# Side-chain swaps in an antibody Fv directed at an oomycete BolA-like protein

The starting design is an antibody Fv that lies across a helical face and the neighbouring strands of its target, a BolA-like protein from Oomycota. Every structure and binding outcome here is computed, and none is measured.

Target: MWGALRRGLTPSQRSSSQGLSAMRRMLSTKSEAELAMQASLESQLEATHVKVLDVSGGCGAMYDIEIVSPRFVGQSRVKQHRMVNEALKNEIKEMHGLTIRTLTPEQFAAKQ

Starting design: VH: QITLKESGPTLVKPTQTLTLTCTVSGFSVTFYAVHWIRQPPGKALEWLGVIDYDGEIYYNAAFMSRLTITKDNSKNQVVLTMNNMDPVDTATYYCAREDMIILEIEYWGQGTLVTVSS VL: DIQMTQSPSSLSASVGDRVTITCKASQDIEDNVAWYQQKPGKAPKLLIYDASTRQTGVPDRFSGSGYGTDFTFTISSLQPEDIATYFCQQSYNEYRTFGQGTKLEIK

This is the structural model for those sequences.
């Protein structure tokens, strides 16, 4: 289940089993967008763990992000999310939905 | 298509415990924070608290001694419990969803008026 | 706790007038202010976020500005349907605080 806001949606997407096959093939490999966002988060936020997943069937419309950074220490969750949104501001322009999970290194270690 | 709906009693006696349920549709409480806000008749909005997607809870300090927020992920519901109700707690109670990108309360339920009287 | 002091508490203006409402935060909250419109008997509606960004579908006559502690909400040309109570709200962290509200009437 994913939380997404739909704004300005076109109605003519995905209508057949052929479309589903192409989408499954796209999901089997990391996209350039997923890799670029990971690199950006690692560079701008000094992230020590990043997981970026396209959850829209490979269409690049919706992403789930988990990120661990020492930069998050001492920051409220709202501030942590704003830091991620700023780092990804250009990528977010093309998204319809985004979920973000932020953790400090200590929080991440405790969940392992 | 995103909706939130508050349900529970509309009349509560002083000293009783209020329980309100927010049932959401069009999104999962496992991905979005849900807030509780109330508004006494003719008065300002009062923020009560928020339960985050991972279950972390933040309460307004003025209410935290008698306020509990919980959620049931499988039912897609958020529950407000407020102990020791008083006539000054008469208000319309709202649940509302925070947007993940703009981080503001964007989608509101219609609200439910709760009257506290003898 | 971050306080939001909103003024005026009520305001009466004519159609076509420019209306200005202000909020002052008790500490620096950067641009983390939202403005809500609440029509009688209805839930609040988000108009402005990040101090100056209009929510989708909000008419151009609504605008906001400010950074730090002082914030302004403006209706450039008041319309009859703008009768409502307006609230500012800080979102600097997980704890939210609403201003006291400004009841706007058309005279």
């Amino acid at each position: 289940m994913w939380g997404a806001l739909r704004r300005g949606l076109t109605p003519s997407q995905r209508s057949s089993s052929q479309g589903l096959s192409a989408m499954r093939r796209m999901l089997s490999t990391k996209s350039e967008a997923e890799l670029a966002m990971q690199a950006s988060l690692e560079s701008q936020l000094e992230a020590t763990h990043v997981k970026v997943l396209d959850v829209s069937g490979g269409c690049g419309a919706m992403y789930d992000i988990e990120i661990v950074s020492p930069r998050f220490v001492g920051q409220s969750r709202v501030k942590q999310h704003r830091m991620v949104n700023e780092a990804l501001k250009n990528e977010i322009k093309e998204m319809h939905g985004l979920t973000i999970r932020t953790l400090t290194p200590e929080q991440f270690a405790a969940k392992q | 298509q995103i909706t939130l709906k508050e349900s529970g009693p509309t009349l509560v006696k002083p000293t009783q415990t209020l329980t309100l349920t927010c049932t959401v549709s069009g999104f999962s409480v496992t991905f979005y924070a849900v807030h509780w806000i109330r508004q006494p008749p003719g008065k300002a909005l009062e923020w009560l608290g928020v339960i985050d997607y991972d279950g972390e809870i933040y309460y307004n300090a003025a209410f935290m001694s008698r306020l509990t927020i919980t959620k049931d992920n499988s039912k897609n519901q958020v529950v407000l419990t407020m102990n020791n109700m008083d006539p000054v707690d008469t208000a319309t109670y709202y649940c509302a969803r925070e947007d993940m990108i703009i981080l503001e309360i964007e989608y509101w339920g219609q609200g439910t008026l709760v009257t506290v009287s003898s | 706790d971050i306080q939001m002091t909103q003024s005026p508490s009520s305001l009466s203006a004519s159609v076509g007038d420019r209306v200005t409402i202000t909020c002052k935060a008790s500490q620096d909250i950067e641009d983390n202010v939202a403005w809500y419109q609440q029509k009688p008997g209805k839930a609040p509606k988000l108009l402005i976020y990040d101090a100056s960004t209009r929510q989708t579908g909000v008419p151009d006559r609504f605008s906001g500005s400010g950074y730090g502690t002082d914030f302004t909400f403006t209706i450039s040309s008041l319309q009859p349907e703008d009768i409502a109570t307006y609230f500012c709200q800080q979102s600097y962290n997980e704890y939210r605080t609403f201003g006291q509200g400004t009841k706007l009437e058309i005279k």

Numbering runs sequentially along each chain. On the strands, heavy Phe31 rests against target Thr99, heavy Met100 meets Leu98, and heavy Tyr53 hydrogen-bonds to the Ile100 backbone. On the helical face, heavy Asp52 pairs with target Arg77 and light Glu30 with Lys79, while heavy Leu103, light Asn32 and light Ser91 surround target Arg82. Each mutant is built on and compared with the baseline, the best design so far.

## Heavy E98W and light N93Y

With heavy E98W and light N93Y, predicted affinity comes out behind the baseline. Heavy Glu98 has no steady target contact, and light Asn93 only grazes target Ser76 and Val78. The mutant cannot be placed reliably, so crowding by the larger rings is only a guess.

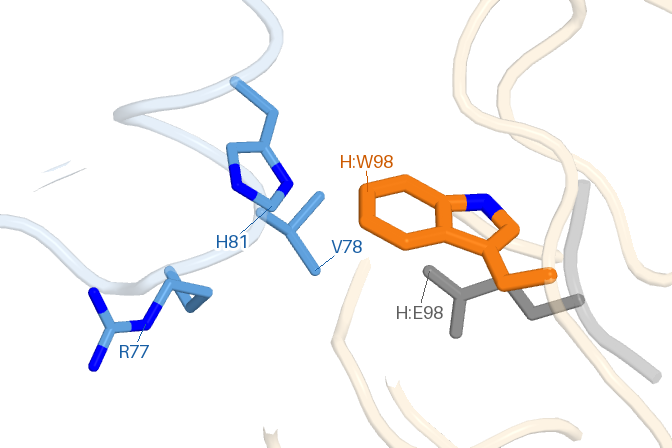
Heavy E98W, with the old side chain gray, the new one orange, and target Arg77, Val78 and His81 blue. The close-ups each come from a single predicted structure, whose polar contacts are dashed; only those that persist from model to model count as bonds in the text.

## Heavy Y32N and light N32E

Pairing heavy Y32N with light N32E gives lower predicted affinity. Light Asn32 hydrogen-bonds to target Arg82, while heavy Tyr32 has no consistent partner. Glutamate could in principle pair with arginine, but the mutant's placement is uncertain and the cause unresolved.

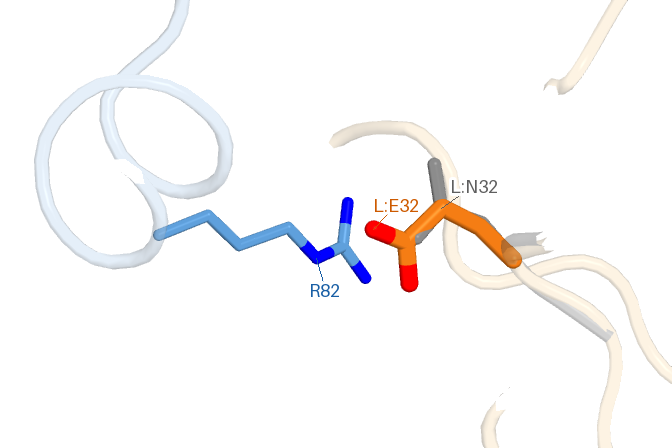
Light N32E, laid onto the earlier design's pose, beside target Arg82.

## Heavy F31L and light N93Y

With heavy F31L and light N93Y present, the modelled hold loosens sharply. The heavy Phe31 ring that lies against target Thr99 is removed, and no dependable pose emerges. The light swap, near target Ser76 and Val78, may also contribute.

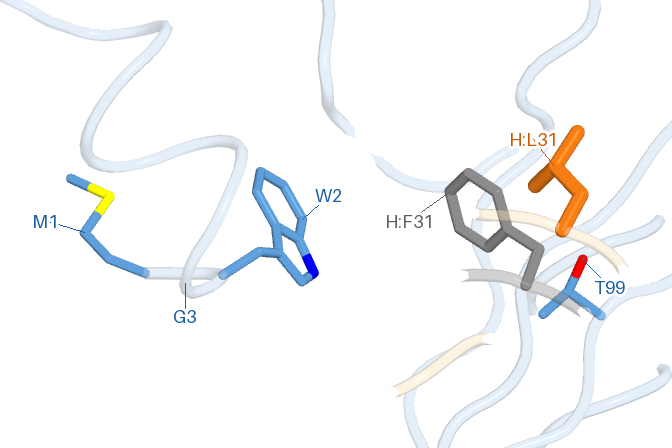
Heavy F31L with target Met1, Trp2, Gly3 and Thr99.

## Heavy M100F

The predicted affinity of heavy M100F comes out far ahead, and this mutant becomes the baseline. Methionine meets only target Leu98, whereas phenylalanine also reaches Ile92, Met95, His96 and Gly97, and its backbone hydrogen-bonds to Asn85. A broad, rigid ring probably fills this largely nonpolar junction of helix, loop and strand better than a flexible chain.

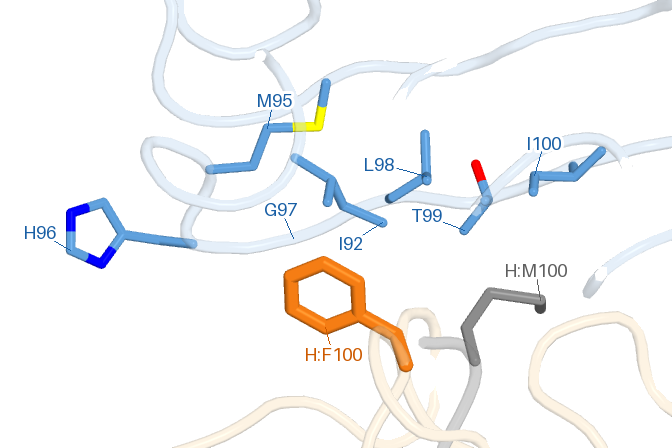
Heavy M100F among target Ile92, Met95, His96, Gly97 and Leu98.

## Heavy Y53H

Heavy Y53H has far lower computed affinity than the baseline. Histidine keeps the contact with target Thr99 but loses the hydrogen bond to the Ile100 backbone, plausibly because it lacks tyrosine's reach.

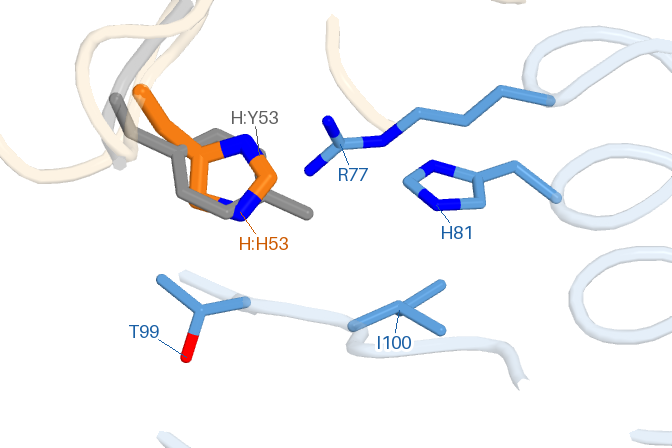
Heavy Y53H with target Arg77, His81, Thr99 and Ile100.

## Heavy F100H

With heavy F100H, the hold is expected to loosen greatly. Of phenylalanine's partners, histidine retains only target Leu98. A smaller, more polar ring seems poorly matched to the surface around target Ile92 and Met95.

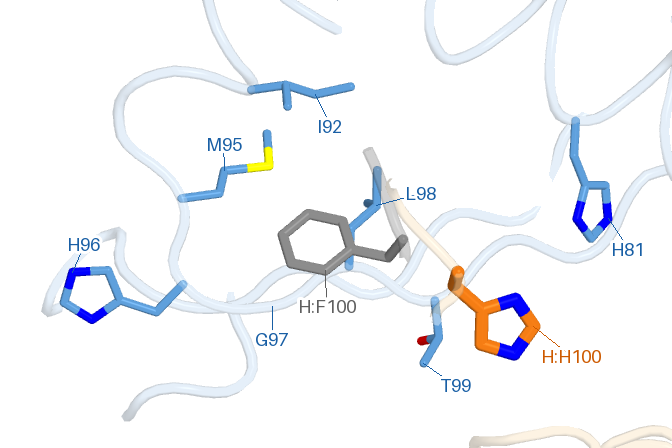
Heavy F100H with target Ile92, Met95, His96 and Leu98.

## Heavy F100Y

Heavy F100Y comes out behind in predicted affinity. Tyrosine keeps the bond to target Asn85 and adds one to the Met95 backbone, but stops packing against Ile92 and Met95. Accommodating the hydroxyl apparently costs more than the new bond returns.

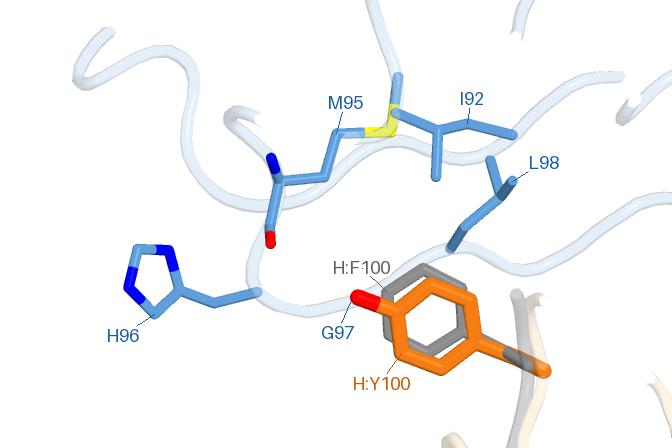
Heavy F100Y with target Ile92, Met95, His96, Gly97 and Leu98.

## Heavy Y58M

For heavy Y58M, modelled affinity is much lower. Tyrosine lies against target Arg77, whereas methionine finds no lasting contact. A flat ring probably supports the arginine better, and a new salt bridge from light Asp50 to target Arg82 does not compensate.

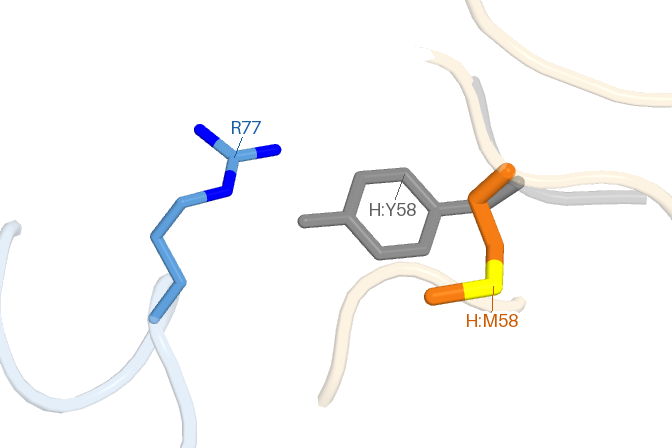
Heavy Y58M beside target Arg77.

## Heavy F100I and light E94D

Together, heavy F100I and light E94D loosen the predicted hold markedly. The pose shifts, and isoleucine leaves target Asn85, Ile92 and the adjoining loop to sit against His81 and Leu98 through Ile100. Light Asp94 gains a salt bridge to target Arg77. The missing ring is the likelier cause, given the other swaps at heavy position 100.

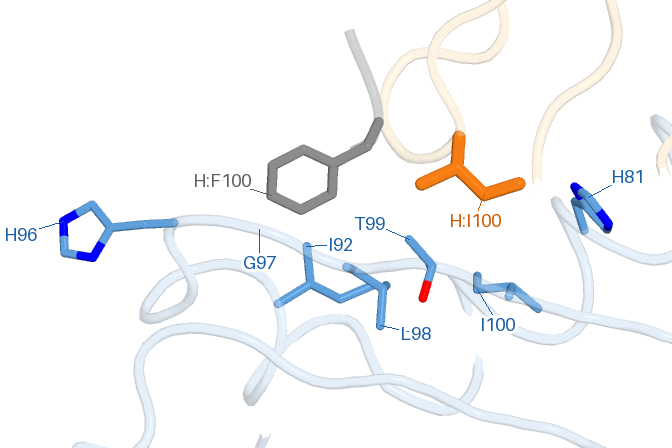
Heavy F100I with target His81, Ile92, Leu98, Thr99 and Ile100.

## Heavy T30V and Y32S

The computed affinity of heavy T30V with Y32S falls far behind. Threonine and valine both merely brush target Thr99. In this baseline heavy Tyr32 hydrogen-bonds to the target His96 backbone, and the short serine loses that link, which may explain the decline.

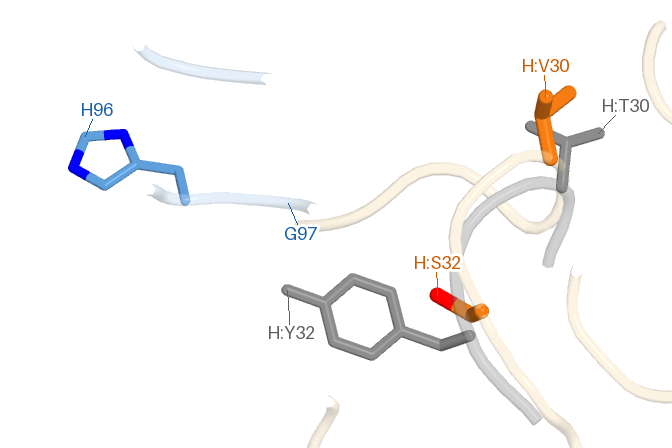
Heavy Y32S and T30V with target His96 and Gly97.

## Heavy Y32I and light E94D

The mutant carrying heavy Y32I and light E94D has far lower predicted affinity. Isoleucine has no hydroxyl to offer target His96, and heavy Phe100 loses touch with Ile92. Light Asp94 keeps the bond to the target Arg77 backbone but drops the one to Val78. Either swap could contribute.

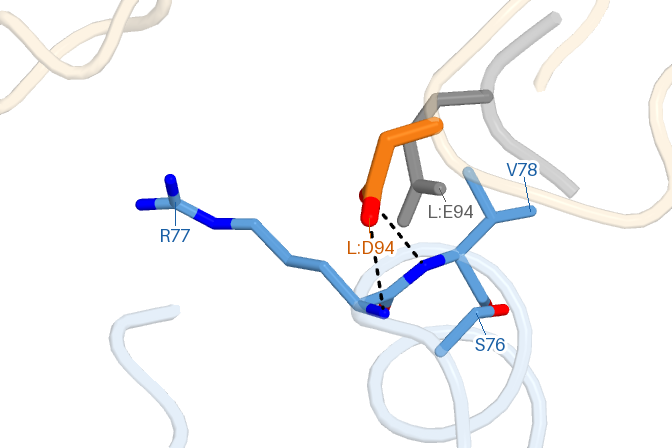
Light E94D with target Ser76, Arg77 and Val78.

## Heavy L103A and light E94G

Once heavy L103A and light E94G are present, the modelled hold weakens greatly. Heavy Leu103 covers target Val78, His81 and Arg82, and light Glu94 bonds to the Arg77 and Val78 backbone. Trimming both presumably strips support from this helix, though the mutant yields no trustworthy pose.

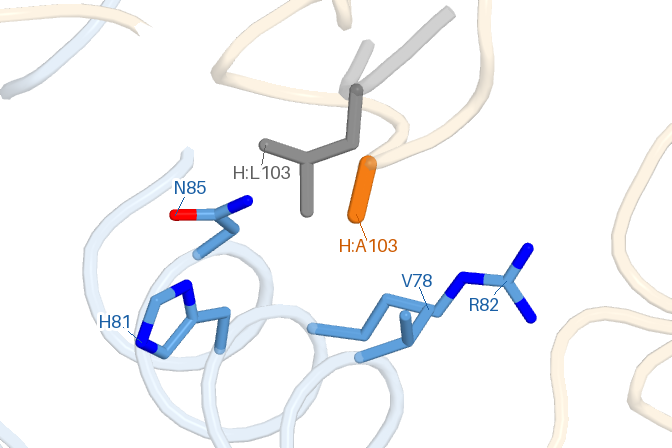
Heavy L103A with target Val78, His81, Arg82 and Asn85.

## Light E94D

Alone, light E94D comes out about even in predicted affinity and is not kept. The shorter acid trades a hydrogen bond to the target Val78 backbone for a salt bridge with Arg77. This tolerance suggests that heavy F100I and Y32I drive the losses in their paired mutants.

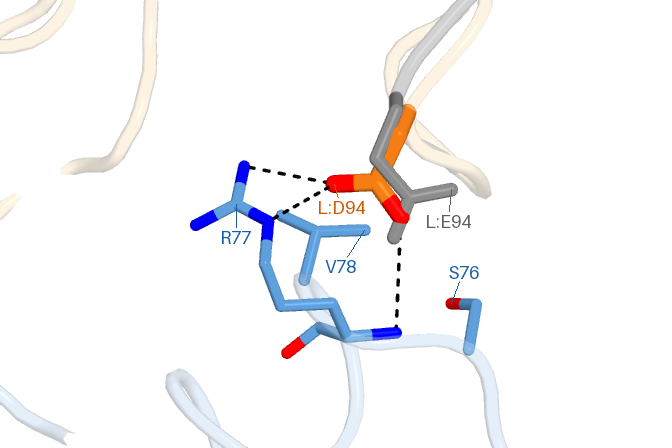
Light E94D beside target Ser76, Arg77 and Val78.

## Heavy Y32F and light S91A

Heavy Y32F with light S91A gives lower computed affinity. Each swap removes a hydroxyl: phenylalanine only skims target His96, and alanine bonds to target Arg82 through its backbone alone. Either lost bond could matter, despite a new salt bridge from heavy Glu104 to that arginine.

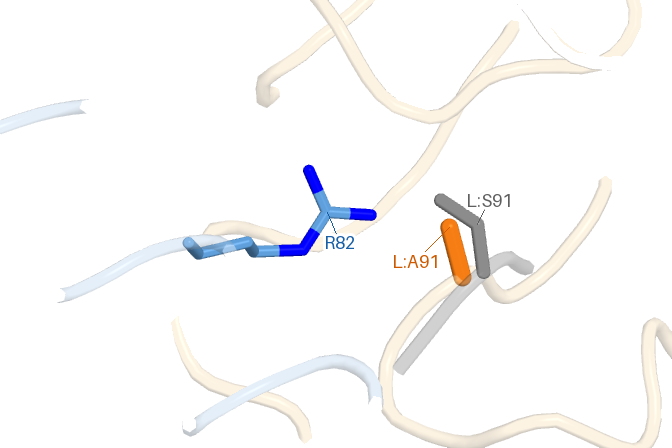
Light S91A beside target Arg82.

## Heavy D52W

With heavy D52W, the hold is predicted to tighten, and the swap joins the baseline. Aspartate's salt bridge to target Arg77 gives way to tryptophan packing against Arg77, Val78 and His81. Aromatic contact here appears to be worth more than the charge pair.

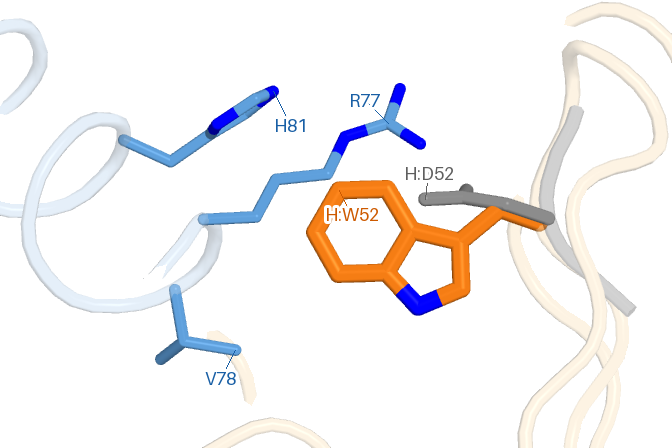
Heavy D52W with target Arg77, Val78 and His81.

## Heavy A33T and W52Y

The predicted affinity of heavy A33T with W52Y comes out ahead, and both swaps are carried forward. Tyrosine keeps only tryptophan's contact with target Arg77, and neither alanine nor threonine steadily touches the target. The contacts do not explain the gain, and neither swap can take sole credit.

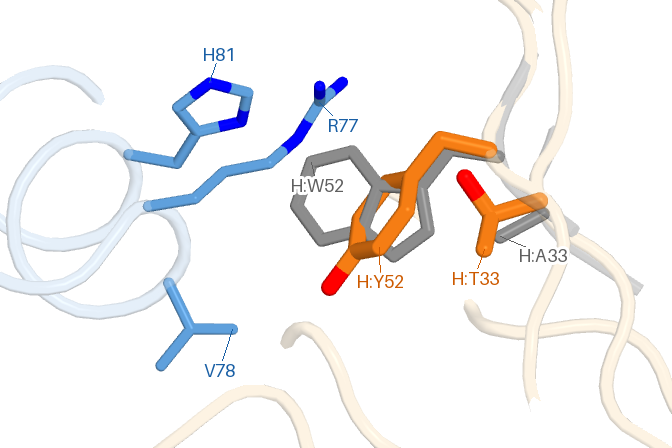
Heavy W52Y and A33T with target Arg77, Val78 and His81.

## Light Y92M

Light Y92M has similar modelled affinity and is not retained. Both side chains make only glancing contact near target Ser76 and Arg82, so the ring probably contributes little in this baseline.

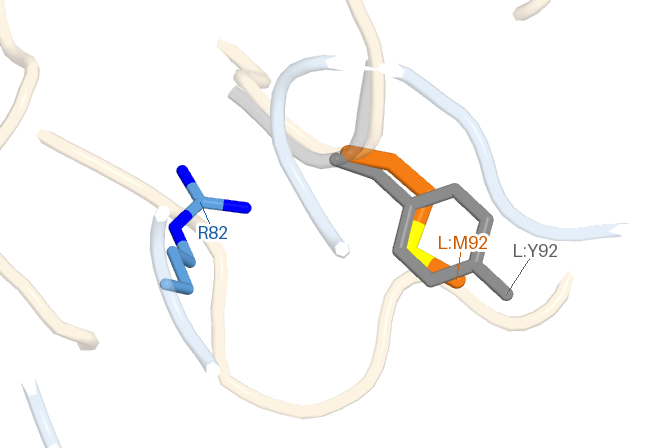
Light Y92M near target Arg82.

## Heavy T30L

With heavy T30L, the expected hold stays about the same, and the baseline stands. Threonine has no regular partner and leucine just brushes target Thr99, consistent with a position at the rim.

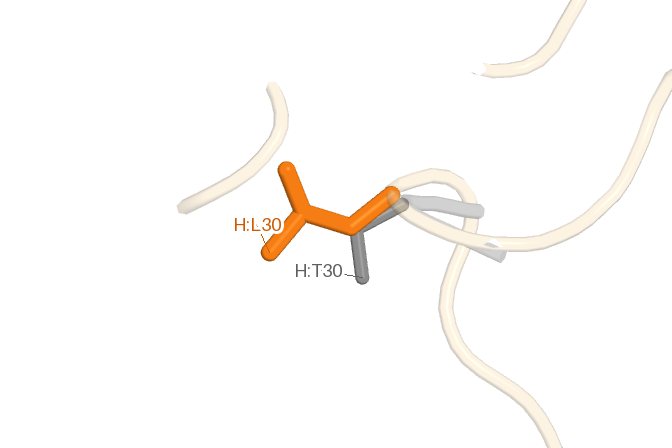
Heavy T30L, with no target residue close enough to be drawn.

## Heavy A33T, D52Y and M100F together

The best design overall differs from the start by heavy A33T, D52Y and M100F. Its predicted binding is far stronger, and its interface is modelled with confidence.

Final design: VH: QITLKESGPTLVKPTQTLTLTCTVSGFSVTFYTVHWIRQPPGKALEWLGVIYYDGEIYYNAAFMSRLTITKDNSKNQVVLTMNNMDPVDTATYYCAREDFIILEIEYWGQGTLVTVSS VL: DIQMTQSPSSLSASVGDRVTITCKASQDIEDNVAWYQQKPGKAPKLLIYDASTRQTGVPDRFSGSGYGTDFTFTISSLQPEDIATYFCQQSYNEYRTFGQGTKLEIK

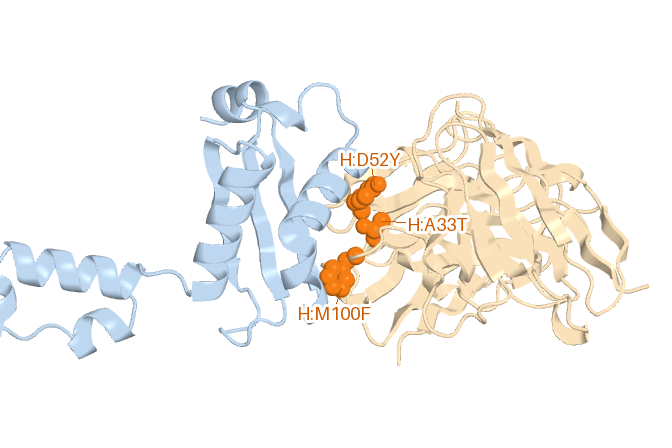
The final complex, with the target pale blue, the binder pale orange and the side chains that differ from the start as orange spheres.

The predictions favor a nonpolar aromatic ring at heavy position 100, where phenylalanine spans target Ile92 and Met95 through Leu98. Beside target Arg77 they favor rings at heavy positions 52 and 58, with Tyr52 accompanied by heavy Thr33, while heavy Asp54 and Glu56 supply the salt bridges. Heavy Tyr53 and probably Tyr32 are preferred for their reach to the target backbone.

Paired swaps give weaker grounds for keeping heavy Phe31 against target Thr99, and heavy Leu103, light Asn32 and light Ser91 around target Arg82. Light position 94 accepts either acid, and light 92 and heavy 30 tolerate their single swaps. The models disfavor smaller or more polar residues at heavy position 100, and shorter replacements for the tyrosines that bond to the target backbone.